The target is a DUF2642 domain-containing protein from Bacillaceae, and the sequence shown may be only one domain of it. The binder is a nanobody of 117 residues. Every structure here was modelled and every outcome computed, none of it measured: where this review speaks of an effect on binding, it means a prediction. Whether any of these designs binds in reality is unknown.

Target sequence: MGRHVEKKHNISCKGDCLCRILKKYIQSVVTIRTKSGDILMGELQRVTKDCCVNIIEQEMVTPFVSDRLTVIRCEDIESFSVELSV

Starting nanobody: QVQLQESGGGLVQPGGSLRLSCAASGSVSRINFAGWYRQAPGKQREPVAISYSNGITQYAEPVKGRFTISRDNAQNKVYLQMNSLKPEDTAVYYCWLRQAGERDSSWGQGTQVTVSS

Residues are numbered sequentially along each chain as shown. The site is mostly a face of β-strands on the target, with an oily part (Val29, Met41, Met60, Val65) and a polar, acidic part (Gln27, Glu43, Gln58, Asp67).

In the starting model, the binder's first CDR lay over the target's Gln27, Val29, Glu43 and Gln58. Its Arg30 and Asn32 side chains hydrogen-bonded to the backbone of Gln27, and its Phe33 rested on Glu43 and Gln58. The second CDR covered Met41, Gln58 and Met60 through Ile50, Tyr52 and Ile56. In the third, Arg98 formed a salt bridge with Asp67, and the backbone of Gly101 hydrogen-bonded to Glu43. This design was the first incumbent.

## Asn32 and Ile56

The variant with serine in place of Asn32 and proline in place of Ile56 was predicted to be a far weaker binder than the incumbent, which stayed. In the first CDR, Asn32 had bonded to the backbone of the target's Gln27 and to Glu43, and packed against Val29. Ser32 kept only the Glu43 bond. Pro56, in the second CDR, still touched the target's Met41. The shorter serine probably reached too little of the target, though the two changes were not separated.

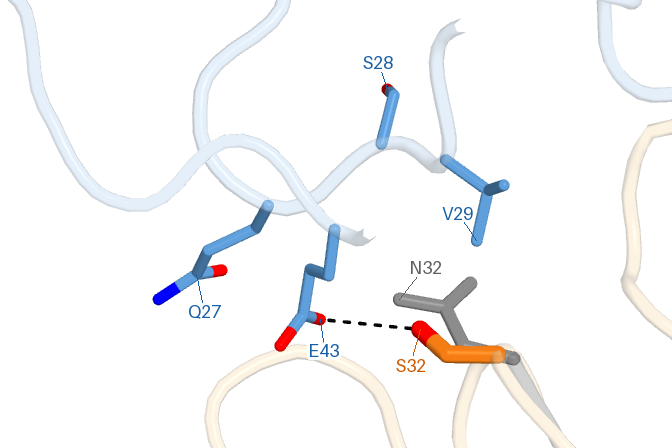
Close-up of serine in place of Asn32, with the old side chain gray, the new one orange and the target's Gln27, Ser28, Val29 and Glu43 blue. The close-ups each come from a single predicted structure, whose polar contacts are dashed; the discussion ignores those that don't recur across predictions.

## Asn32 to tyrosine

With tyrosine in place of Asn32, this binder's predicted affinity slipped badly, and the incumbent held. This change stood alone, so the loss belongs to it. Asparagine had served the target's Gln27 backbone, Val29 and Glu43 together; the model could not place Tyr32 reliably, so no new contacts can be read. A likely reason is size: a bulky ring where a small polar side chain had fitted.

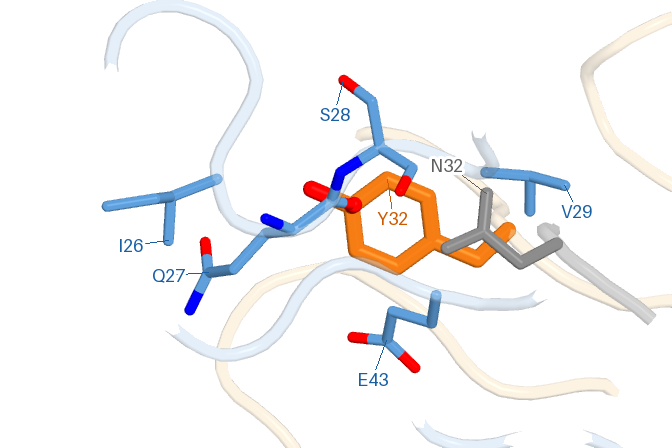
Close-up of tyrosine in place of Asn32, near the target's Ile26, Gln27, Ser28, Val29 and Glu43.

## Ile50, Tyr52 and Ser53

The expected effect on affinity of glycine in place of Ile50, aspartate in place of Tyr52 and tyrosine in place of Ser53 was strongly detrimental. The incumbent remained. All three sit in the second CDR. Ile50 had packed on the target's Gln58 and Met60, Tyr52 on Met41, and Ser53 had made only slight contact with Val29. No trustworthy arrangement emerged for the replacements. Glycine has no side chain to fill Ile50's place and aspartate is a poor match for an oily methionine, which may explain the loss, but the shares cannot be divided.

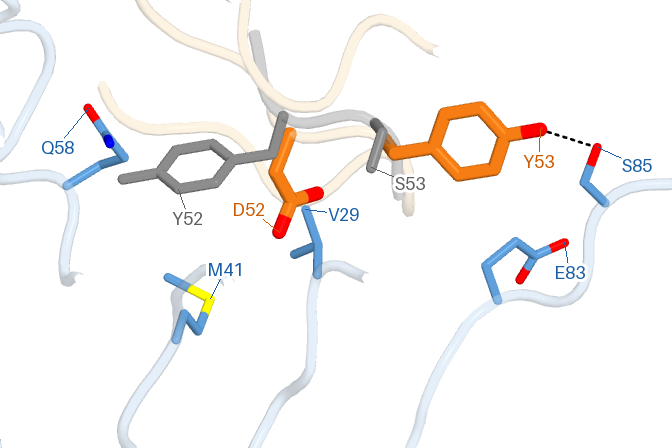
Close-up of aspartate in place of Tyr52 and tyrosine in place of Ser53, near the target's Val29, Met41, Gln58, Glu83 and Ser85.

## Phe33, Trp96 and Arg98

It seems, from the prediction, that the variant with tryptophan in place of Phe33, serine in place of Trp96 and tryptophan in place of Arg98 binds the target far less strongly than the incumbent, which was kept. Phe33 had covered the target's Glu43 and Gln58, Trp96 had grazed Gln58 and Val65, and Arg98 had paired with Asp67. The modelled pose was too uncertain to show what replaced them. Tryptophan carries no charge to answer Asp67, a plausible part of the loss, though not an isolated one.

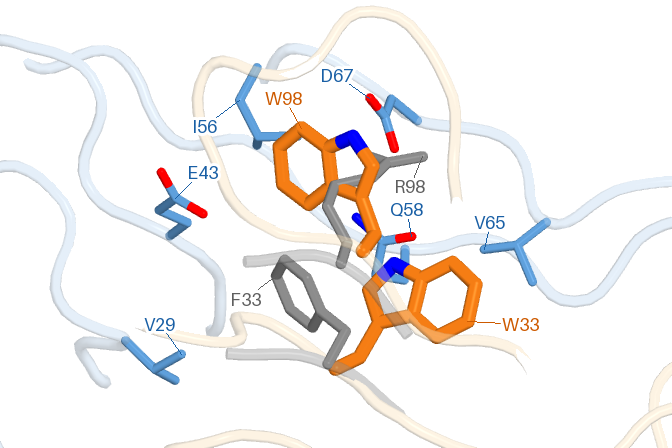
Close-up of tryptophan in place of Phe33 and of Arg98, laid onto the earlier design's pose, near the target's Val29, Glu43, Ile56, Gln58, Val65 and Asp67.

## Asn32, Phe33 and Tyr52

The variant with methionine in place of Asn32, serine in place of Phe33 and phenylalanine in place of Tyr52 was predicted to be a weaker binder than the incumbent, which stayed. Met32 packed on the target's Val29, Glu43 and Gln58, but both of Asn32's hydrogen bonds were gone. Ser33 exchanged Phe33's packing for a hydrogen bond to Gln58. Phe52 still covered Met41, and the framework's Tyr37 picked up Val61. Methionine cannot replace asparagine's polar bonds, which probably contributed to the loss.

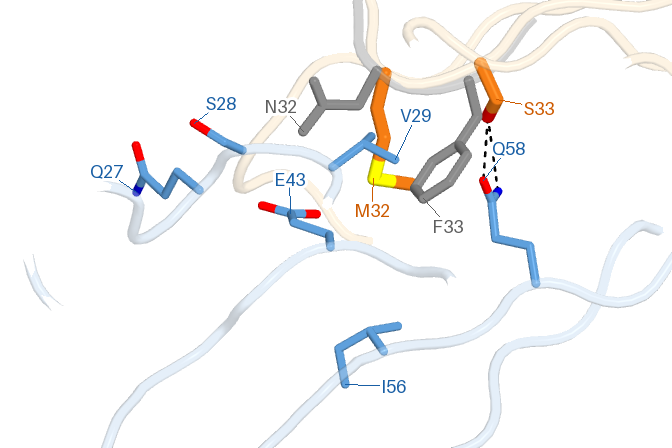
Close-up of methionine in place of Asn32 and serine in place of Phe33, near the target's Gln27, Ser28, Val29, Glu43, Ile56 and Gln58.

## Tyr52 to leucine

With leucine in place of Tyr52, this binder's predicted affinity climbed, and the variant became the new incumbent. Tyr52 had packed on the target's Met41; Leu52 covered both Met41 and Val29. Nearby, the side chain of the binder's own Gln58 gained a hydrogen bond to the backbone of the target's Gln58. An oily side chain against two oily neighbours is a reasonable explanation.

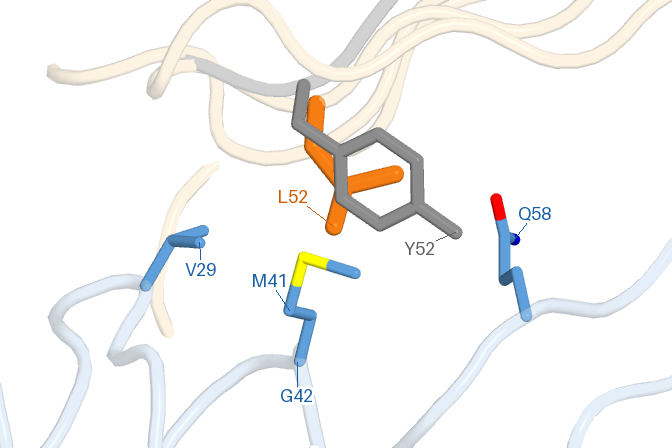
Close-up of leucine in place of Tyr52, near the target's Val29, Met41, Gly42 and Gln58.

## Asn32 and Gly101

The predicted effect on affinity of leucine in place of Asn32 and histidine in place of Gly101 was severely detrimental, so the Leu52 design remained the incumbent. In it, Asn32 bonded to the backbone of the target's Gln27 and packed on Val29, while Gly101, in the third CDR, used its own backbone to bond to Glu43. The new contacts could not be modelled with confidence. Leucine cannot make asparagine's hydrogen bond, but histidine's part remains unknown.

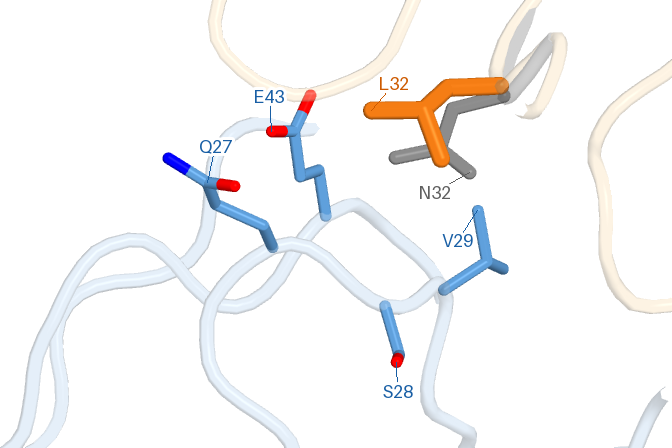
Close-up of leucine in place of Asn32, laid onto the earlier design's pose, near the target's Gln27, Ser28, Val29 and Glu43.

## Asn32, Tyr59 and Trp96

It seems, by computation, that the variant with lysine in place of Asn32, leucine in place of Tyr59 and tyrosine in place of Trp96 binds the target far less strongly than the incumbent, which stood. Tyr59 and Trp96 had made only marginal contact, with the target's Met60 and Gln58 respectively, whereas Asn32 held the Gln27 backbone and Val29. With no dependable pose, the contacts cannot assign the loss. Lysine's longer, charged side chain may have suited Asn32's place poorly.

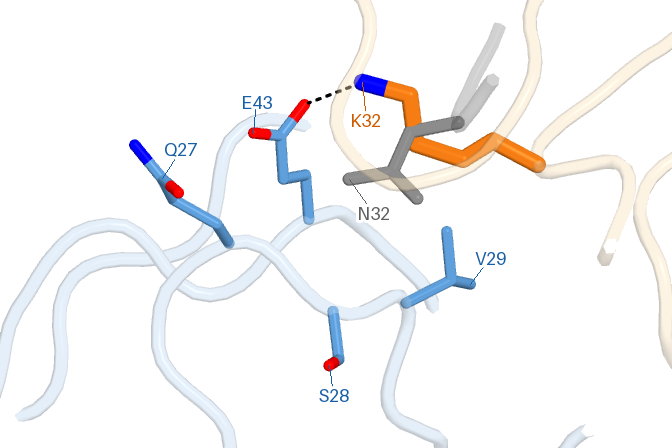
Close-up of lysine in place of Asn32, near the target's Gln27, Ser28, Val29 and Glu43.

## Phe33, Tyr59 and Trp96

The variant with tryptophan in place of Phe33, proline in place of Tyr59 and tyrosine in place of Trp96 was computed to be a weaker binder than the incumbent, which was retained. Trp33 kept the target's Glu43 and Gln58 and added Ile56. Tyr96 gained a hydrogen bond to Gln58 and packing on Val65, while Pro59 lost its slight touch on Met60. Elsewhere, Arg30 lost its bond to the Gln27 backbone and the framework's Pro47 let go of Pro63 and Phe64, although Tyr37 and Gln44 gained contacts. The local gains do not explain the result; the losses farther away may.

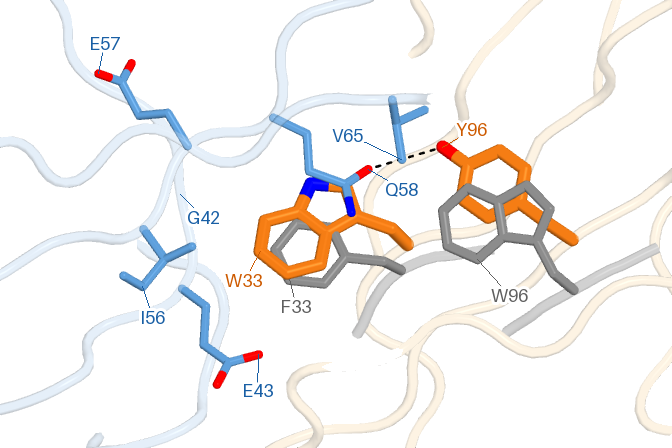
Close-up of tryptophan in place of Phe33 and tyrosine in place of Trp96, near the target's Gly42, Glu43, Ile56, Glu57, Gln58 and Val65.

## Ile50 to phenylalanine

With phenylalanine in place of Ile50, the binder's affinity was predicted to slip, and the incumbent stayed. Phe50 kept Ile50's packing on the target's Gln58, Met60 and Val65, and added Glu59. However, the binder's Asn54 lost a hydrogen bond to Thr31, and its Gln58 lost the one to the backbone of the target's Gln58. The larger ring may have disturbed its neighbours even while making more contact itself.

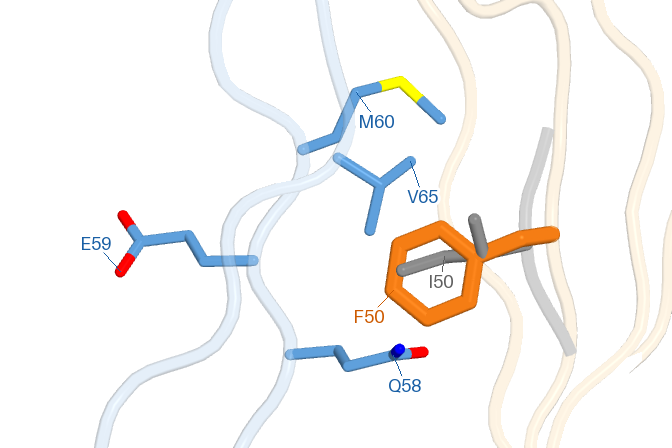
Close-up of phenylalanine in place of Ile50, near the target's Gln58, Glu59, Met60 and Val65.

## Arg30 and Asn32

The expected effect on affinity of threonine in place of Arg30 and serine in place of Asn32 was heavily detrimental. The incumbent was unchanged. Both original side chains had hydrogen-bonded to the backbone of the target's Gln27, and Asn32 also packed on Val29. No reliable pose showed whether the replacements made any of these contacts. Both are shorter, so reduced reach is a fair guess for the pair, not for either alone.

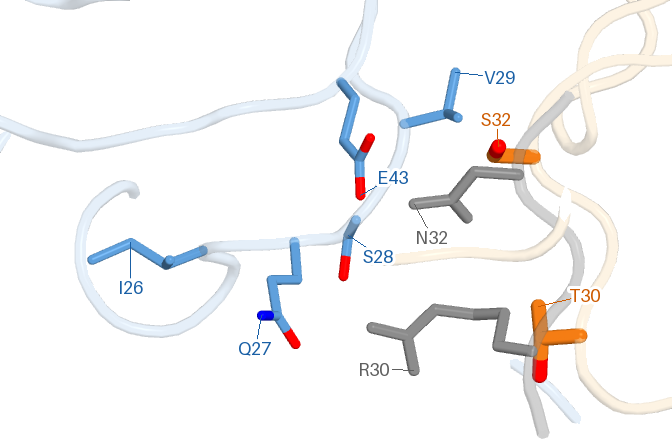
Close-up of threonine in place of Arg30 and serine in place of Asn32, near the target's Ile26, Gln27, Ser28, Val29 and Glu43.

## Phe33 to glutamine

It seems, on prediction, that the variant with glutamine in place of Phe33 binds the target far less strongly than the incumbent, which held its place. Phe33 had packed on the target's Glu43 and Gln58, and the model gave no firm position for Gln33. As a single change, it points to position 33 itself: a polar chain probably could not replace the broad aromatic surface.

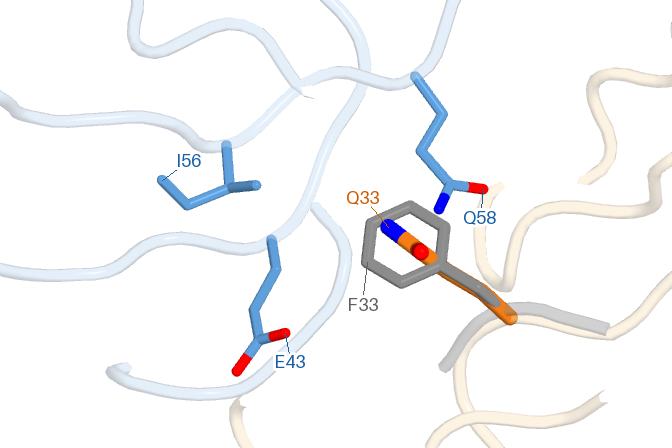
Close-up of glutamine in place of Phe33, laid onto the earlier design's pose, near the target's Glu43, Ile56 and Gln58.

## Phe33, Ile50 and Leu52

The variant with serine in place of Phe33, phenylalanine in place of Ile50 and proline in place of Leu52 was predicted to be a far weaker binder than the incumbent, which remained. The originals had covered the target's Glu43 and Gln58 (Phe33), Gln58, Met60 and Val65 (Ile50), and Val29 and Met41 (Leu52). The replacements had no settled pose. Serine offers far less surface than phenylalanine, a likely contributor among three inseparable changes.

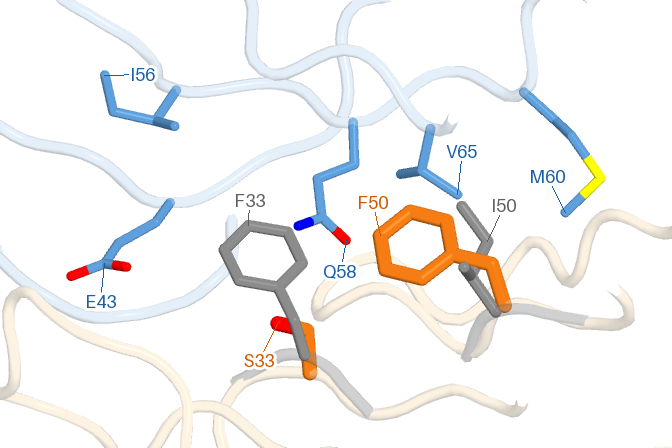
Close-up of phenylalanine in place of Ile50 and serine in place of Phe33, laid onto the earlier design's pose, near the target's Glu43, Ile56, Gln58, Met60 and Val65.

## Arg98 and Ser105

With asparagine in place of Arg98 and lysine in place of Ser105, this binder's predicted affinity climbed, and the variant took over as incumbent. Arg98 had formed a salt bridge with the target's Asp67; Asn98 instead hydrogen-bonded to Gln58. Lys105, where serine had made no steady contact, took over the Asp67 salt bridge and packed on Val65. The binder's Arg103 also gained a salt bridge with Glu43 and packing on Ile56. Keeping a positive charge for Asp67 while adding one for Glu43 probably helped, though the two changes share the credit.

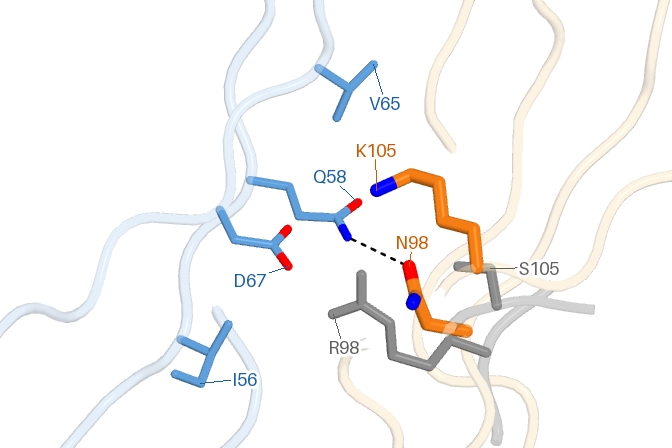
Close-up of asparagine in place of Arg98 and lysine in place of Ser105, near the target's Ile56, Gln58, Val65 and Asp67.

## Leu52, Ser53 and Ile56

The computed effect on affinity of tyrosine in place of Leu52, valine in place of Ser53 and methionine in place of Ile56 was beneficial, and this variant became the incumbent. Tyr52, the starting residue restored, gave up Val29 but packed on the target's Met41 and Gln58 and hydrogen-bonded to the Gln58 backbone. Val53 turned a slight touch on Val29 into packing on Val29 and Val86. Met56 kept Ile56's contact with Met41. New oily contact from valine may have helped, but the gain belongs to the set.

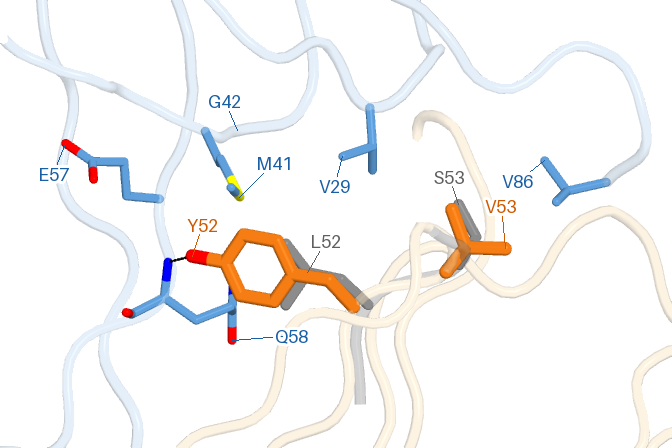
Close-up of tyrosine in place of Leu52 and valine in place of Ser53, near the target's Val29, Met41, Gly42, Glu57, Gln58 and Val86.

## Asn32 to histidine

It seems, as modelled, that the variant with histidine in place of Asn32 binds the target far less strongly than the incumbent, which stayed. His32 still bonded to the target's Glu43 and packed on Ser28, Val29 and Glu43, but the bond to the Gln27 backbone was gone. Arg30 lost its bond there too, and Arg103 lost its salt bridge with Glu43. Histidine's larger ring may have displaced these partners, which new contacts by Phe33 and Asn54 did not offset.

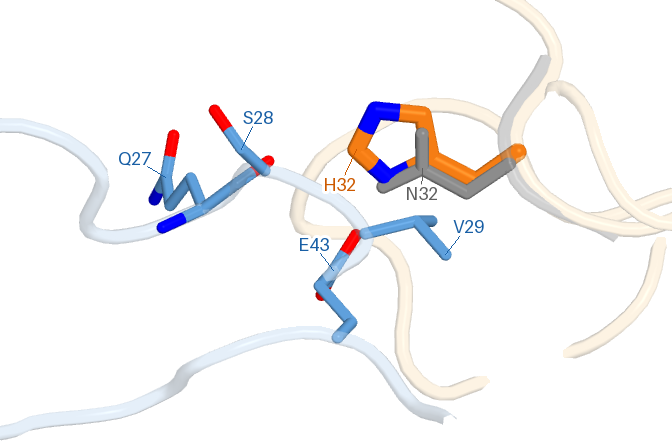
Close-up of histidine in place of Asn32, near the target's Gln27, Ser28, Val29 and Glu43.

## Ile50 and Tyr52

The variant with threonine in place of Ile50 and arginine in place of Tyr52 was predicted to be a far weaker binder than the incumbent, which was kept. Thr50 held only the target's Val65, losing Gln58 and Met60. Arg52 kept Met41 and the bond to the Gln58 backbone, but not the packing on Gln58. The binder's Gln58 lost its backbone bond, and Arg103 its salt bridge with Asp67. Threonine's smaller, more polar side chain probably covered the oily patch less well, but the pair was not separated.

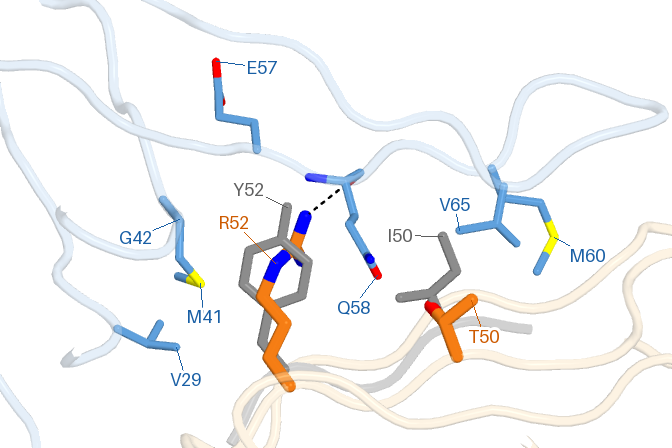
Close-up of arginine in place of Tyr52 and threonine in place of Ile50, near the target's Val29, Met41, Gly42, Glu57, Gln58, Met60 and Val65.

## Val53 to isoleucine

With isoleucine in place of Val53, this binder's predicted affinity was essentially preserved, and the incumbent stayed. Both side chains packed on the target's Val29 and Val86. They are similarly oily and differ little in size, which fits the lack of any clear difference.

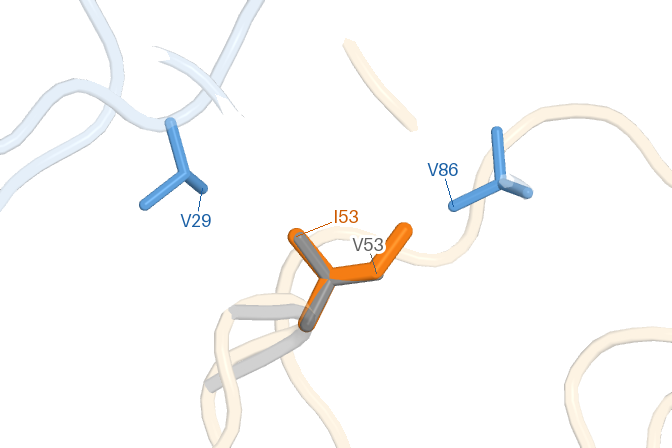
Close-up of isoleucine in place of Val53, near the target's Val29 and Val86.

## Phe33 to serine

The expected effect on affinity of serine in place of Phe33 was strongly detrimental, leaving the incumbent in place. Phe33 had packed on the target's Val29, Glu43 and Gln58; Ser33 had no dependable pose. Made alone, the change ties the loss to this position, probably because serine is too small to cover what the aromatic ring covered.

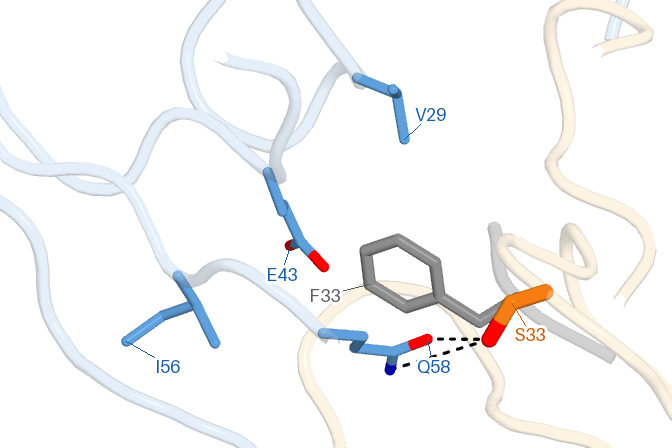
Close-up of serine in place of Phe33, near the target's Val29, Glu43, Ile56 and Gln58.

## The best design and what the target wants

The best design was the variant that restored Tyr52 and brought in Val53 and Met56, on top of Asn98 and Lys105. It was predicted to bind far more strongly than the starting nanobody.

Final nanobody: QVQLQESGGGLVQPGGSLRLSCAASGSVSRINFAGWYRQAPGKQREPVAISYVNGMTQYAEPVKGRFTISRDNAQNKVYLQMNSLKPEDTAVYYCWLNQAGERDKSWGQGTQVTVSS

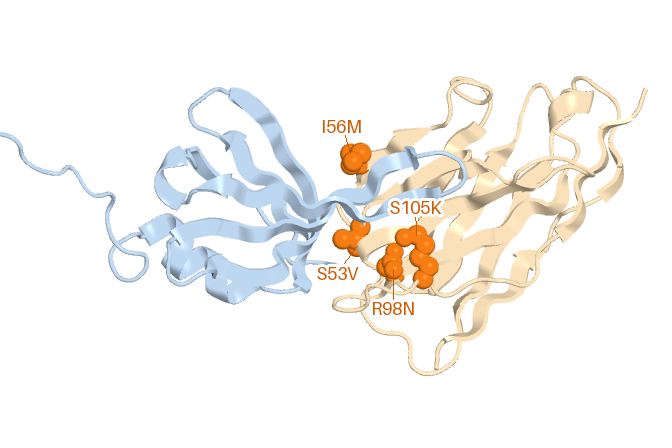
The whole final complex, with the target pale blue, the binder pale orange and the side chains that differ from the start shown as orange spheres.

The predictions favor a binder that keeps asparagine at 32, small and polar, for the target's Gln27 backbone, Val29 and Glu43. Every replacement tried there lost, with tyrosine and histidine doing so alone. They favor phenylalanine at 33: glutamine and serine each failed alone, while tryptophan lost only in company, so its own effect is unsettled.

At 50, isoleucine suits the patch of Gln58, Met60 and Val65. Phenylalanine alone was worse, and glycine and threonine appeared only in losing combinations. Position 52 is more forgiving: leucine improved on tyrosine in the early design, yet tyrosine returned within a better set. Aspartate, proline and arginine there came only in losing sets. At 53, valine or isoleucine should serve the target's Val29 and Val86 about equally well. Met56 suits Met41, though its own contribution was never isolated.

For the acidic residues Glu43 and Asp67, the predictions favor positive charge from the third CDR, with Arg103 and Lys105 in place and asparagine at 98. The Gly101 backbone bond to Glu43 is worth keeping, although its only replacement was tested alongside another change. The main things to avoid are bulk or lost polarity at 32, small or polar side chains at 33, and judging a change by its own new contacts while its neighbours lose theirs.